# Side-chain requirements for a nanobody against a YbjN domain-containing protein

A binder at this site on a bacterial YbjN domain-containing protein has to reconcile different kinds of chemistry. Phenylalanines, leucines and prolines offer nonpolar surface to bury, but they lie among arginines, glutamates and backbone groups that need polar partners when they give up water.

Target sequence: MEHPPATPEQLDVAEALLVGWLEREQVDNPAVASVERDTTHDRRWYVRLRGEEREFFSALFTLGQRTLSFDSYYLPAPLENHGQFYAHLLRRNRTMYGGSFNIGPEDAIYITGQHPVHTLTEVDLDRMLGSLYAWVEQSFRTALRLGFGSHFTPPPAPDASA

Starting nanobody, numbered sequentially along the chain: QVQLVESGGGLVQAGGSLRLSCAASGSTFSGYAFGWYRQAPGKQRELVAAILNKYLLFYADSVKGRFTISRGNAKNTVYLQMNSLSVEDTAVYYCAASSVDRYLSVLYENLVEYWGQGTQVTVSS

Structure prediction before any mutation:
Amino acid sequence: MEHPPATPEQLDVAEALLVGWLEREQVDNPAVASVERDTTHDRRWYVRLRGEEREFFSALFTLGQRTLSFDSYYLPAPLENHGQFYAHLLRRNRTMYGGSFNIGPEDAIYITGQHPVHTLTEVDLDRMLGSLYAWVEQSFRTALRLGFGSHFTPPPAPDASA
Amino acid sequence: QVQLVESGGGLVQAGGSLRLSCAASGSTFSGYAFGWYRQAPGKQRELVAAILNKYLLFYADSVKGRFTISRGNAKNTVYLQMNSLSVEDTAVYYCAASSVDRYLSVLYENLVEYWGQGTQVTVSS
Repeated sequence: MEHPPATPEQLDVAEALLVGWLEREQVDNPAVASVERDTTHDRRWYVRLRGEEREFFSALFTLGQRTLSFDSYYLPAPLENHGQFYAHLLRRNRTMYGGSFNIGPEDAIYITGQHPVHTLTEVDLDRMLGSLYAWVEQSFRTALRLGFGSHFTPPPAPDASA
Repeated sequence: QVQLVESGGGLVQAGGSLRLSCAASGSTFSGYAFGWYRQAPGKQRELVAAILNKYLLFYADSVKGRFTISRGNAKNTVYLQMNSLSVEDTAVYYCAASSVDRYLSVLYENLVEYWGQGTQVTVSS
């Protein structure tokens, strides 16, 4: 039996947990470039991450009545090798806990995941963010090559003051 | 919160050259990928070129070898150098920008976050 939706008071408690954790992550986690509250939505935050393979990417955390979810744009729909590109992502999904690669708005690829609000702890928050980071960093180079590799053109010579 | 202003359009004879400029203001210039789109009368807007970073450039097949996209240092400006122009290049040219967080999104018209107002390029025969 599913738990009932969280009350406003229960959401306030979960929000305090999430906000406290985000504040510490922004200070203590070098992969977190910034955290911003989405003031146009109830209980929604943008977390910008800094990666090695993917210089920057963002996750939108939304605290709903039943789940805390994250939603992260990954890549647009591929331009080539569609079968190999999607198979690469589907094979990654098989070993992913609490999230998946999926097709979202405008056929772009997203990574989304969720966790029940009533059991949410800081350990879960650490796992959600750490997992998202790892999934992007481990998959990105291959996905980029498969879906877009023939479309790269060498850049012009760099300007020295660039 | 990025504002894009194109300039450098005009009338040019076939075989000639033009350089378009797109001045970007607002948020940090280095946090964005940029592209040039064009729209001829009665046609859909199409991607012409994009610069995602110093290693990743894109050109439409119709302009490869003739057009060059680049970024101006310290001036927050993106350029499109157009050589060997033909009548088929006549269009309104639009500057486009998308955050690097949305990787490659600038290559897709429906995913572009910010547009300029456009500059007319007319190539006479």

Binding was never measured; all structures and effects described here come from computational prediction. Each trial is compared with the baseline, the best design up to that point, and all replacements are in the binder.

Initially, the binder's CDR3 loop supplies most of the interface. Its D101 pairs with target R48, its Y103 and L104 cover nonpolar surface around target L75, and its Y108, N110 and L111 extend toward target L79 and E106. CDR2 runs alongside target H151, F152 and T153.

## The CDR3 core and the CDR2 flank

The first trial changes CDR3 by D101E/L104Y/L111R. What follows is a large predicted impairment of binding. Binder E101 keeps the salt bridge to target R48, and binder R111 forms one with target E106, but Y104 retains only target P76 among the leucine's partners. The pose shifts, and CDR2 loses contacts with target F152 and T153. The loss cannot be assigned to any one replacement.

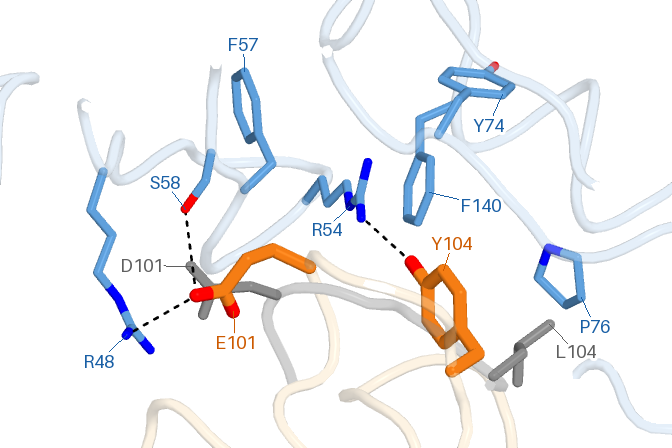
D101E and L104Y are shown with old side chains in gray, new ones in orange and target residues, including R48, S58 and P76, in blue. Only one of the repeated predictions is pictured each time, with dashes for its possible hydrogen bonds; some don't hold up in repeat predictions, and the text doesn't count them.

Relative to the baseline, L52V in CDR2 makes the nanobody a better predicted binder. Neither leucine nor the smaller valine touches the target consistently, and binder L104 loses its contact with target L144, so the contacts do not explain the gain. L52V is carried forward.

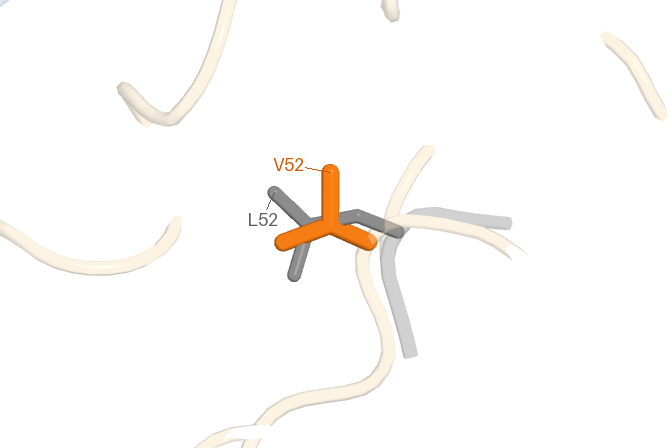
L52V is shown with no target residue near enough to draw.

Consider L104Y alone, which is predicted to worsen binding greatly. The leucine rests against target L75, P76, F148 and F152, whereas the tyrosine finds no lasting partner. The binder moves, and its D101 and Y103 lose their backbone hydrogen bonds with target R54 and Y73. A longer side chain with a polar tip probably fits this nonpolar patch poorly.

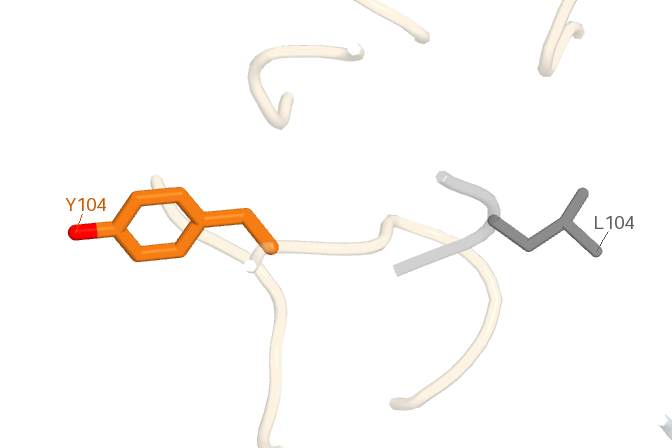
L104Y is shown with the old binder superimposed on the new pose and no target residue within drawing range.

The L56H variant is expected to keep roughly the affinity of the baseline. Histidine lies against target F152 as leucine does, suggesting that this CDR2 position tolerates a more polar ring. Added contacts elsewhere, including binder L57 with target P155, bring no clear advantage, and the replacement is not retained.

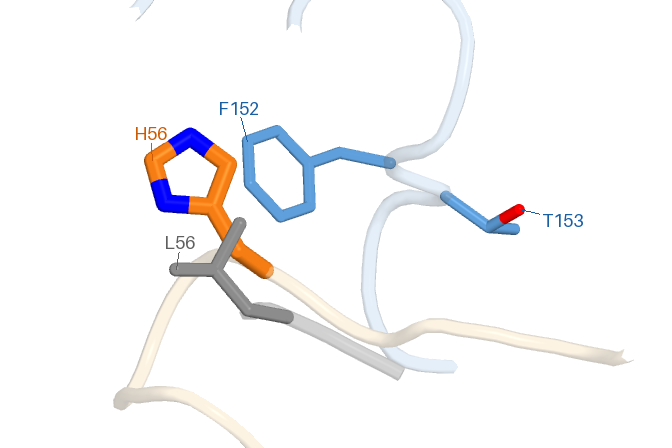
L56H is shown beside target F152 and T153.

The binder is next changed by L104W, and the predicted result is a severe impairment of binding. Leucine's packing around target P76 and F148 gives way to a complex with no reliable geometry. The indole may be too bulky, although there are no dependable new contacts to confirm this.

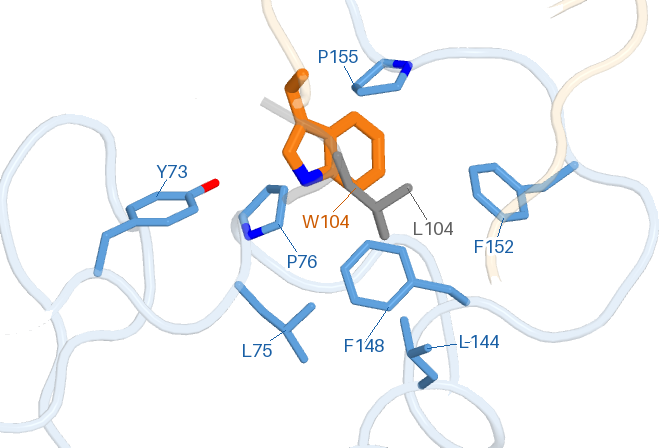
L104W is shown among target L75, P76, L144, F148 and F152.

## The target's R48 region and the nonpolar patch

Compared with the baseline, G31D in CDR1 yields a better predicted binder. Glycine makes no persistent contact, while aspartate forms a salt bridge with target R48, already the partner of binder D101. That residue gains packing against target F56 and F57, and binder L111 reaches target P76. Arginine can engage several carboxylates, so the added charge plausibly steadies this region. G31D joins L52V in the baseline.

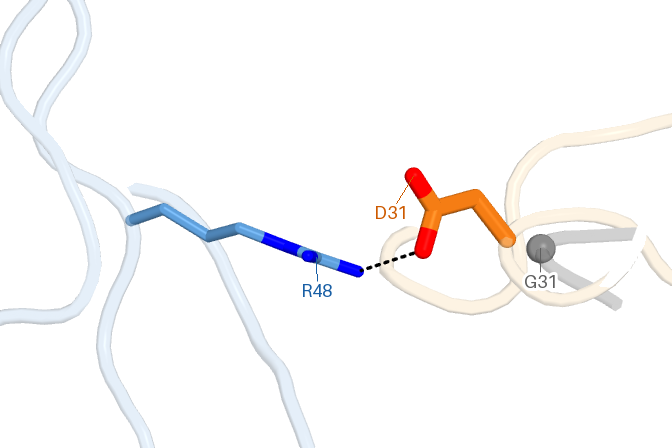
G31D is shown with target R48.

Now consider D31Y/D101S/L104D, which sharply worsens modelled binding. Both acidic partners of target R48 disappear: binder Y31 instead lies against target A33, R48 and F56, while binder S101 meets target Y46 and S58. Binder D104 hydrogen-bonds to target Y73 but gives up target F148 and F152, and the pose changes. Lost charge pairing and lost nonpolar burial may both contribute.

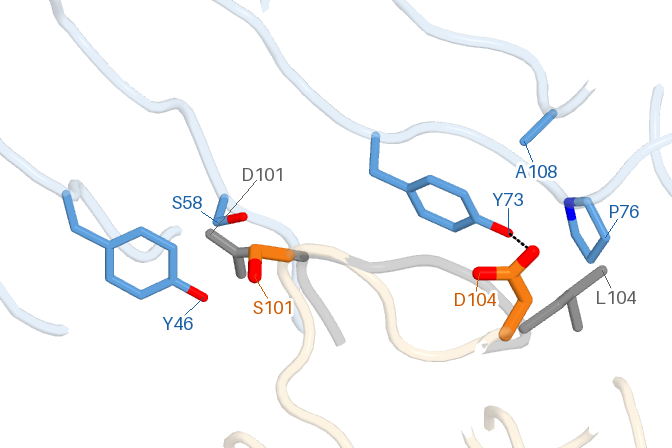
D101S and L104D are shown with target Y46, S58, Y73 and P76, the old binder superimposed on the new pose.

The Y103A/L104F/N110S variant is predicted to lose much of its affinity. Alanine abandons the tyrosine's contacts, and serine loses the asparagine's contact with target E106. In an altered pose, binder F104 takes over target L75, F140 and L144 from the missing tyrosine but leaves target F148 and F152. The ring apparently cannot make up for everything removed.

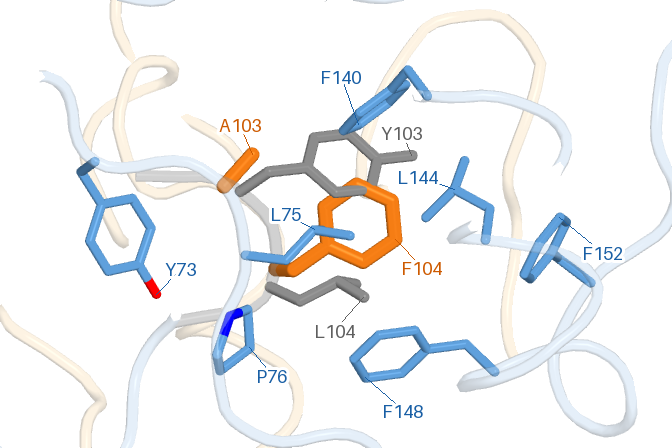
Y103A and L104F are shown with target L75, P76, F140, L144, F148 and F152.

When the binder is changed by D101E alone, what follows is impaired predicted binding. Glutamate preserves the salt bridge to target R48 and the packing against target F56 and F57, but loses the hydrogen bond to target S58. Contacts elsewhere are both gained and lost. Since the charge is unchanged, aspartate's shorter reach seems to matter.

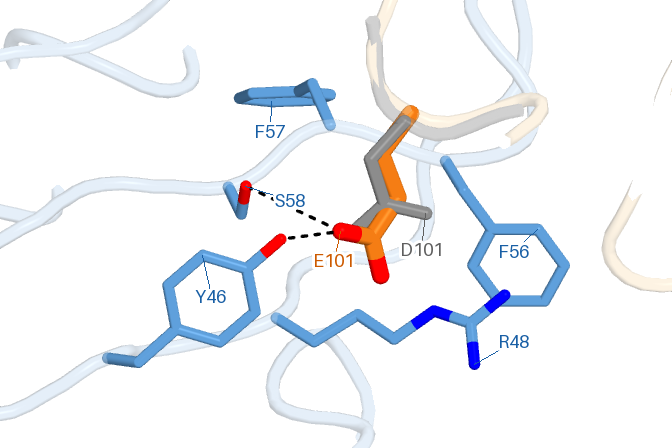
D101E is shown with target Y46, R48, F56, F57 and S58.

Relative to the baseline that now carries D31, L104Y makes a far poorer predicted binder. Leucine contacts target P76, F148 and F152, whereas the tyrosine variant cannot be placed with confidence. The added CDR1 salt bridge does not appear to make tyrosine acceptable here.

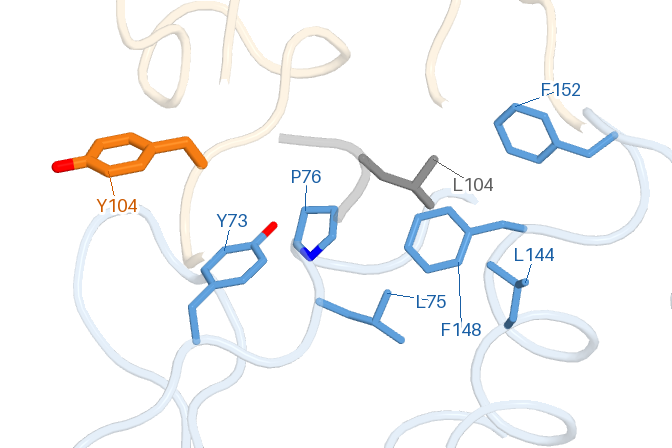
L104Y is overlaid on the earlier design's pose, near target L75, P76, F148 and F152.

Take Y103A by itself, which worsens computed binding. The tyrosine lies against target R54, L75, F140 and L144 and makes a backbone hydrogen bond with target Y73; alanine maintains none of these. The ring probably both buries nonpolar surface and holds the loop's backbone in position.

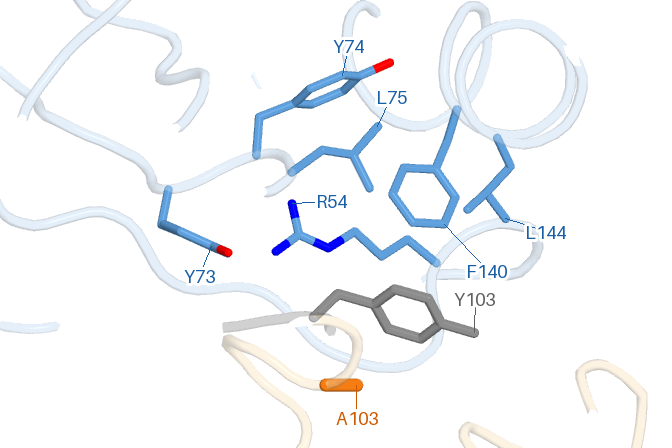
Y103A is shown with target R54, Y73, L75, F140 and L144.

The L104F variant is expected to suffer a large loss of affinity. Phenylalanine keeps target P76 and F152, gains target L75 and L144, and loses target F148, an exchange that hardly explains so large an effect. Since phenylalanine lacks tyrosine's hydroxyl, the shared difficulty of the aromatic replacements is more likely size or shape than polarity.

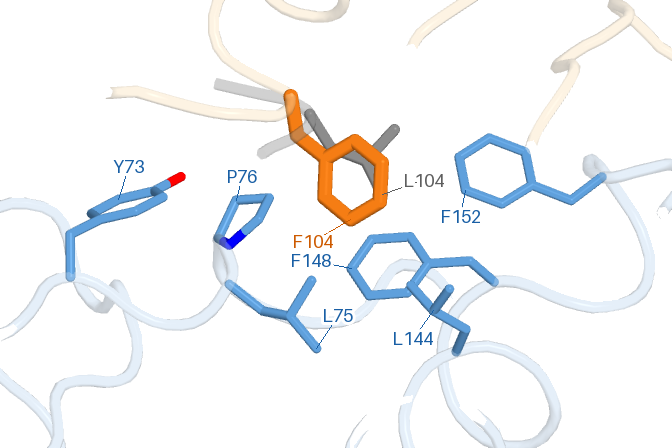
L104F is shown among target L75, P76, L144, F148 and F152.

## The target's Y73 region and C-terminal segment

The binder is changed by F58S/R102W/Y108V, with a large predicted impairment of binding. Binder S58 loses the phenylalanine's contact with target H151. Binder W102 stays against target Y73 but lacks arginine's hydrogen bond to target Y110. Binder V108 still touches target P76, yet reaches neither target L79 nor the backbone of target A77. Each replacement removes an interaction, and their costs cannot be separated.

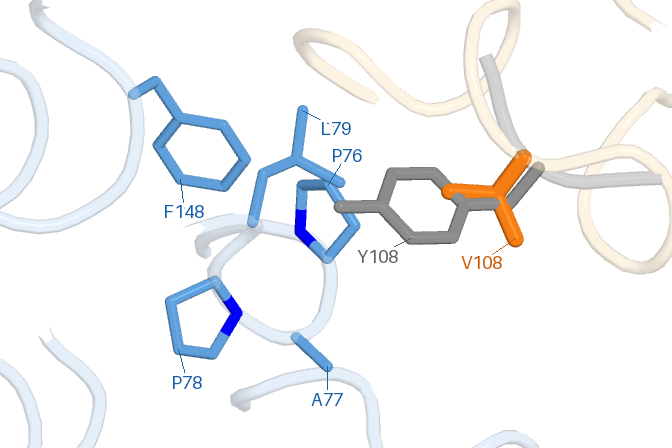
Y108V is shown with target P76, A77, P78, L79 and F148.

Against the baseline, R102W/S105I/L111W produces a much poorer predicted binder. Beforehand, binder R102 engages target Y73 and Y110, binder S105 grazes target Y73, and binder L111 contacts target P76 and E106. Afterwards, no dependable binding mode emerges. The added bulk may crowd CDR3, but no single cause is isolated.

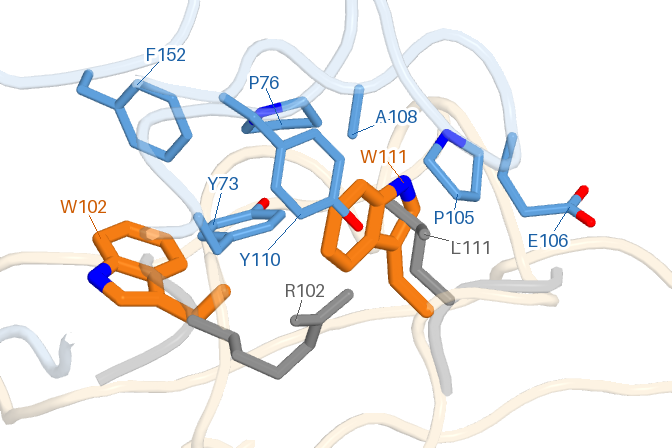
R102W and L111W are overlaid on the earlier design's pose, near target Y73, P76, E106 and Y110.

Consider Y55Q/R102T/S105F, which is predicted to weaken binding greatly. Binder Y55 only brushes target T153 in the baseline, and the variant's placement is too uncertain to define new contacts. Like the previous two trials, this one removes binder R102, which suggests a role for the arginine without establishing it.

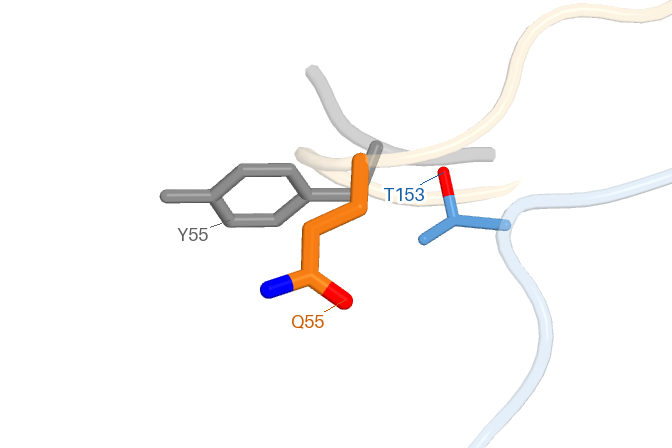
Y55Q is overlaid on the earlier design's pose, beside target T153.

The Y55G/F58Y/L107A variant is predicted to gain affinity. Binder G55 lightly touches target T153 and P155, and the ring at binder position 58 moves from target H151 to F152. Binder A107 largely withdraws from that phenylalanine, while binder V52 now meets it, and binder L57 gains a hydrogen bond between its backbone and that of target T153. The smaller side chains may let CDR2 settle closer, though the credit belongs to the set. All three replacements are retained.

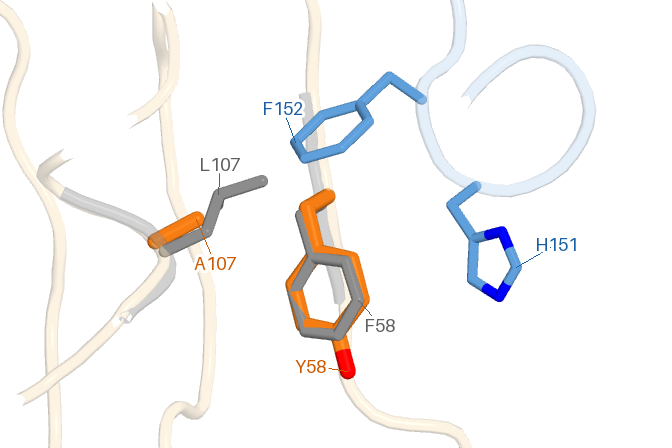
F58Y and L107A are shown with target H151 and F152.

## The interface as a whole

The best design carries G31D/L52V/Y55G/F58Y/L107A. Its interface is modelled with confidence, and its predicted binding is far better than that of the starting nanobody.

Final sequence: QVQLVESGGGLVQAGGSLRLSCAASGSTFSDYAFGWYRQAPGKQRELVAAIVNKGLLYYADSVKGRFTISRGNAKNTVYLQMNSLSVEDTAVYYCAASSVDRYLSVAYENLVEYWGQGTQVTVSS

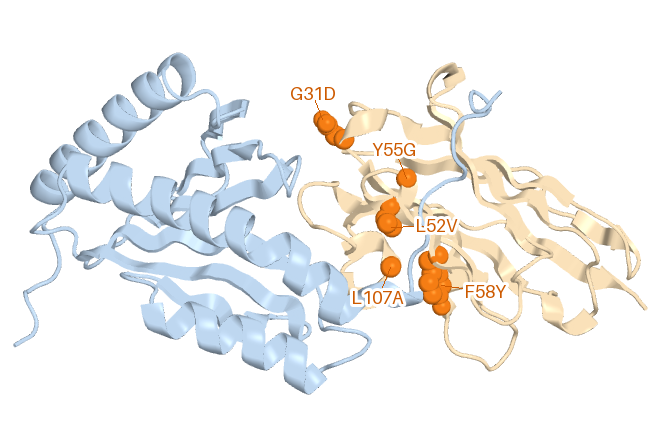
The final complex is shown with the target in pale blue, the binder in pale orange and side chains that differ from the start as orange spheres.

The predictions favor aspartates at binder positions 31 and 101, both facing target R48, together with tyrosine at 103 and leucine at 104 on the nonpolar patch. Position 104 appears to need a moderately sized aliphatic side chain, since every aromatic replacement fares much worse. Binder R102 and Y108, which combine packing with hydrogen bonding, also seem worth preserving, although that evidence comes only from combined replacements. Around target F152 and T153, the favored binder has valine at 52 and, as a set, tyrosine at 58 with small residues at 55 and 107.

The predictions argue against lengthening binder D101, truncating Y103 or placing a ring at 104. More tentatively, they disfavor a charge at 104 and several bulky replacements at once along CDR3.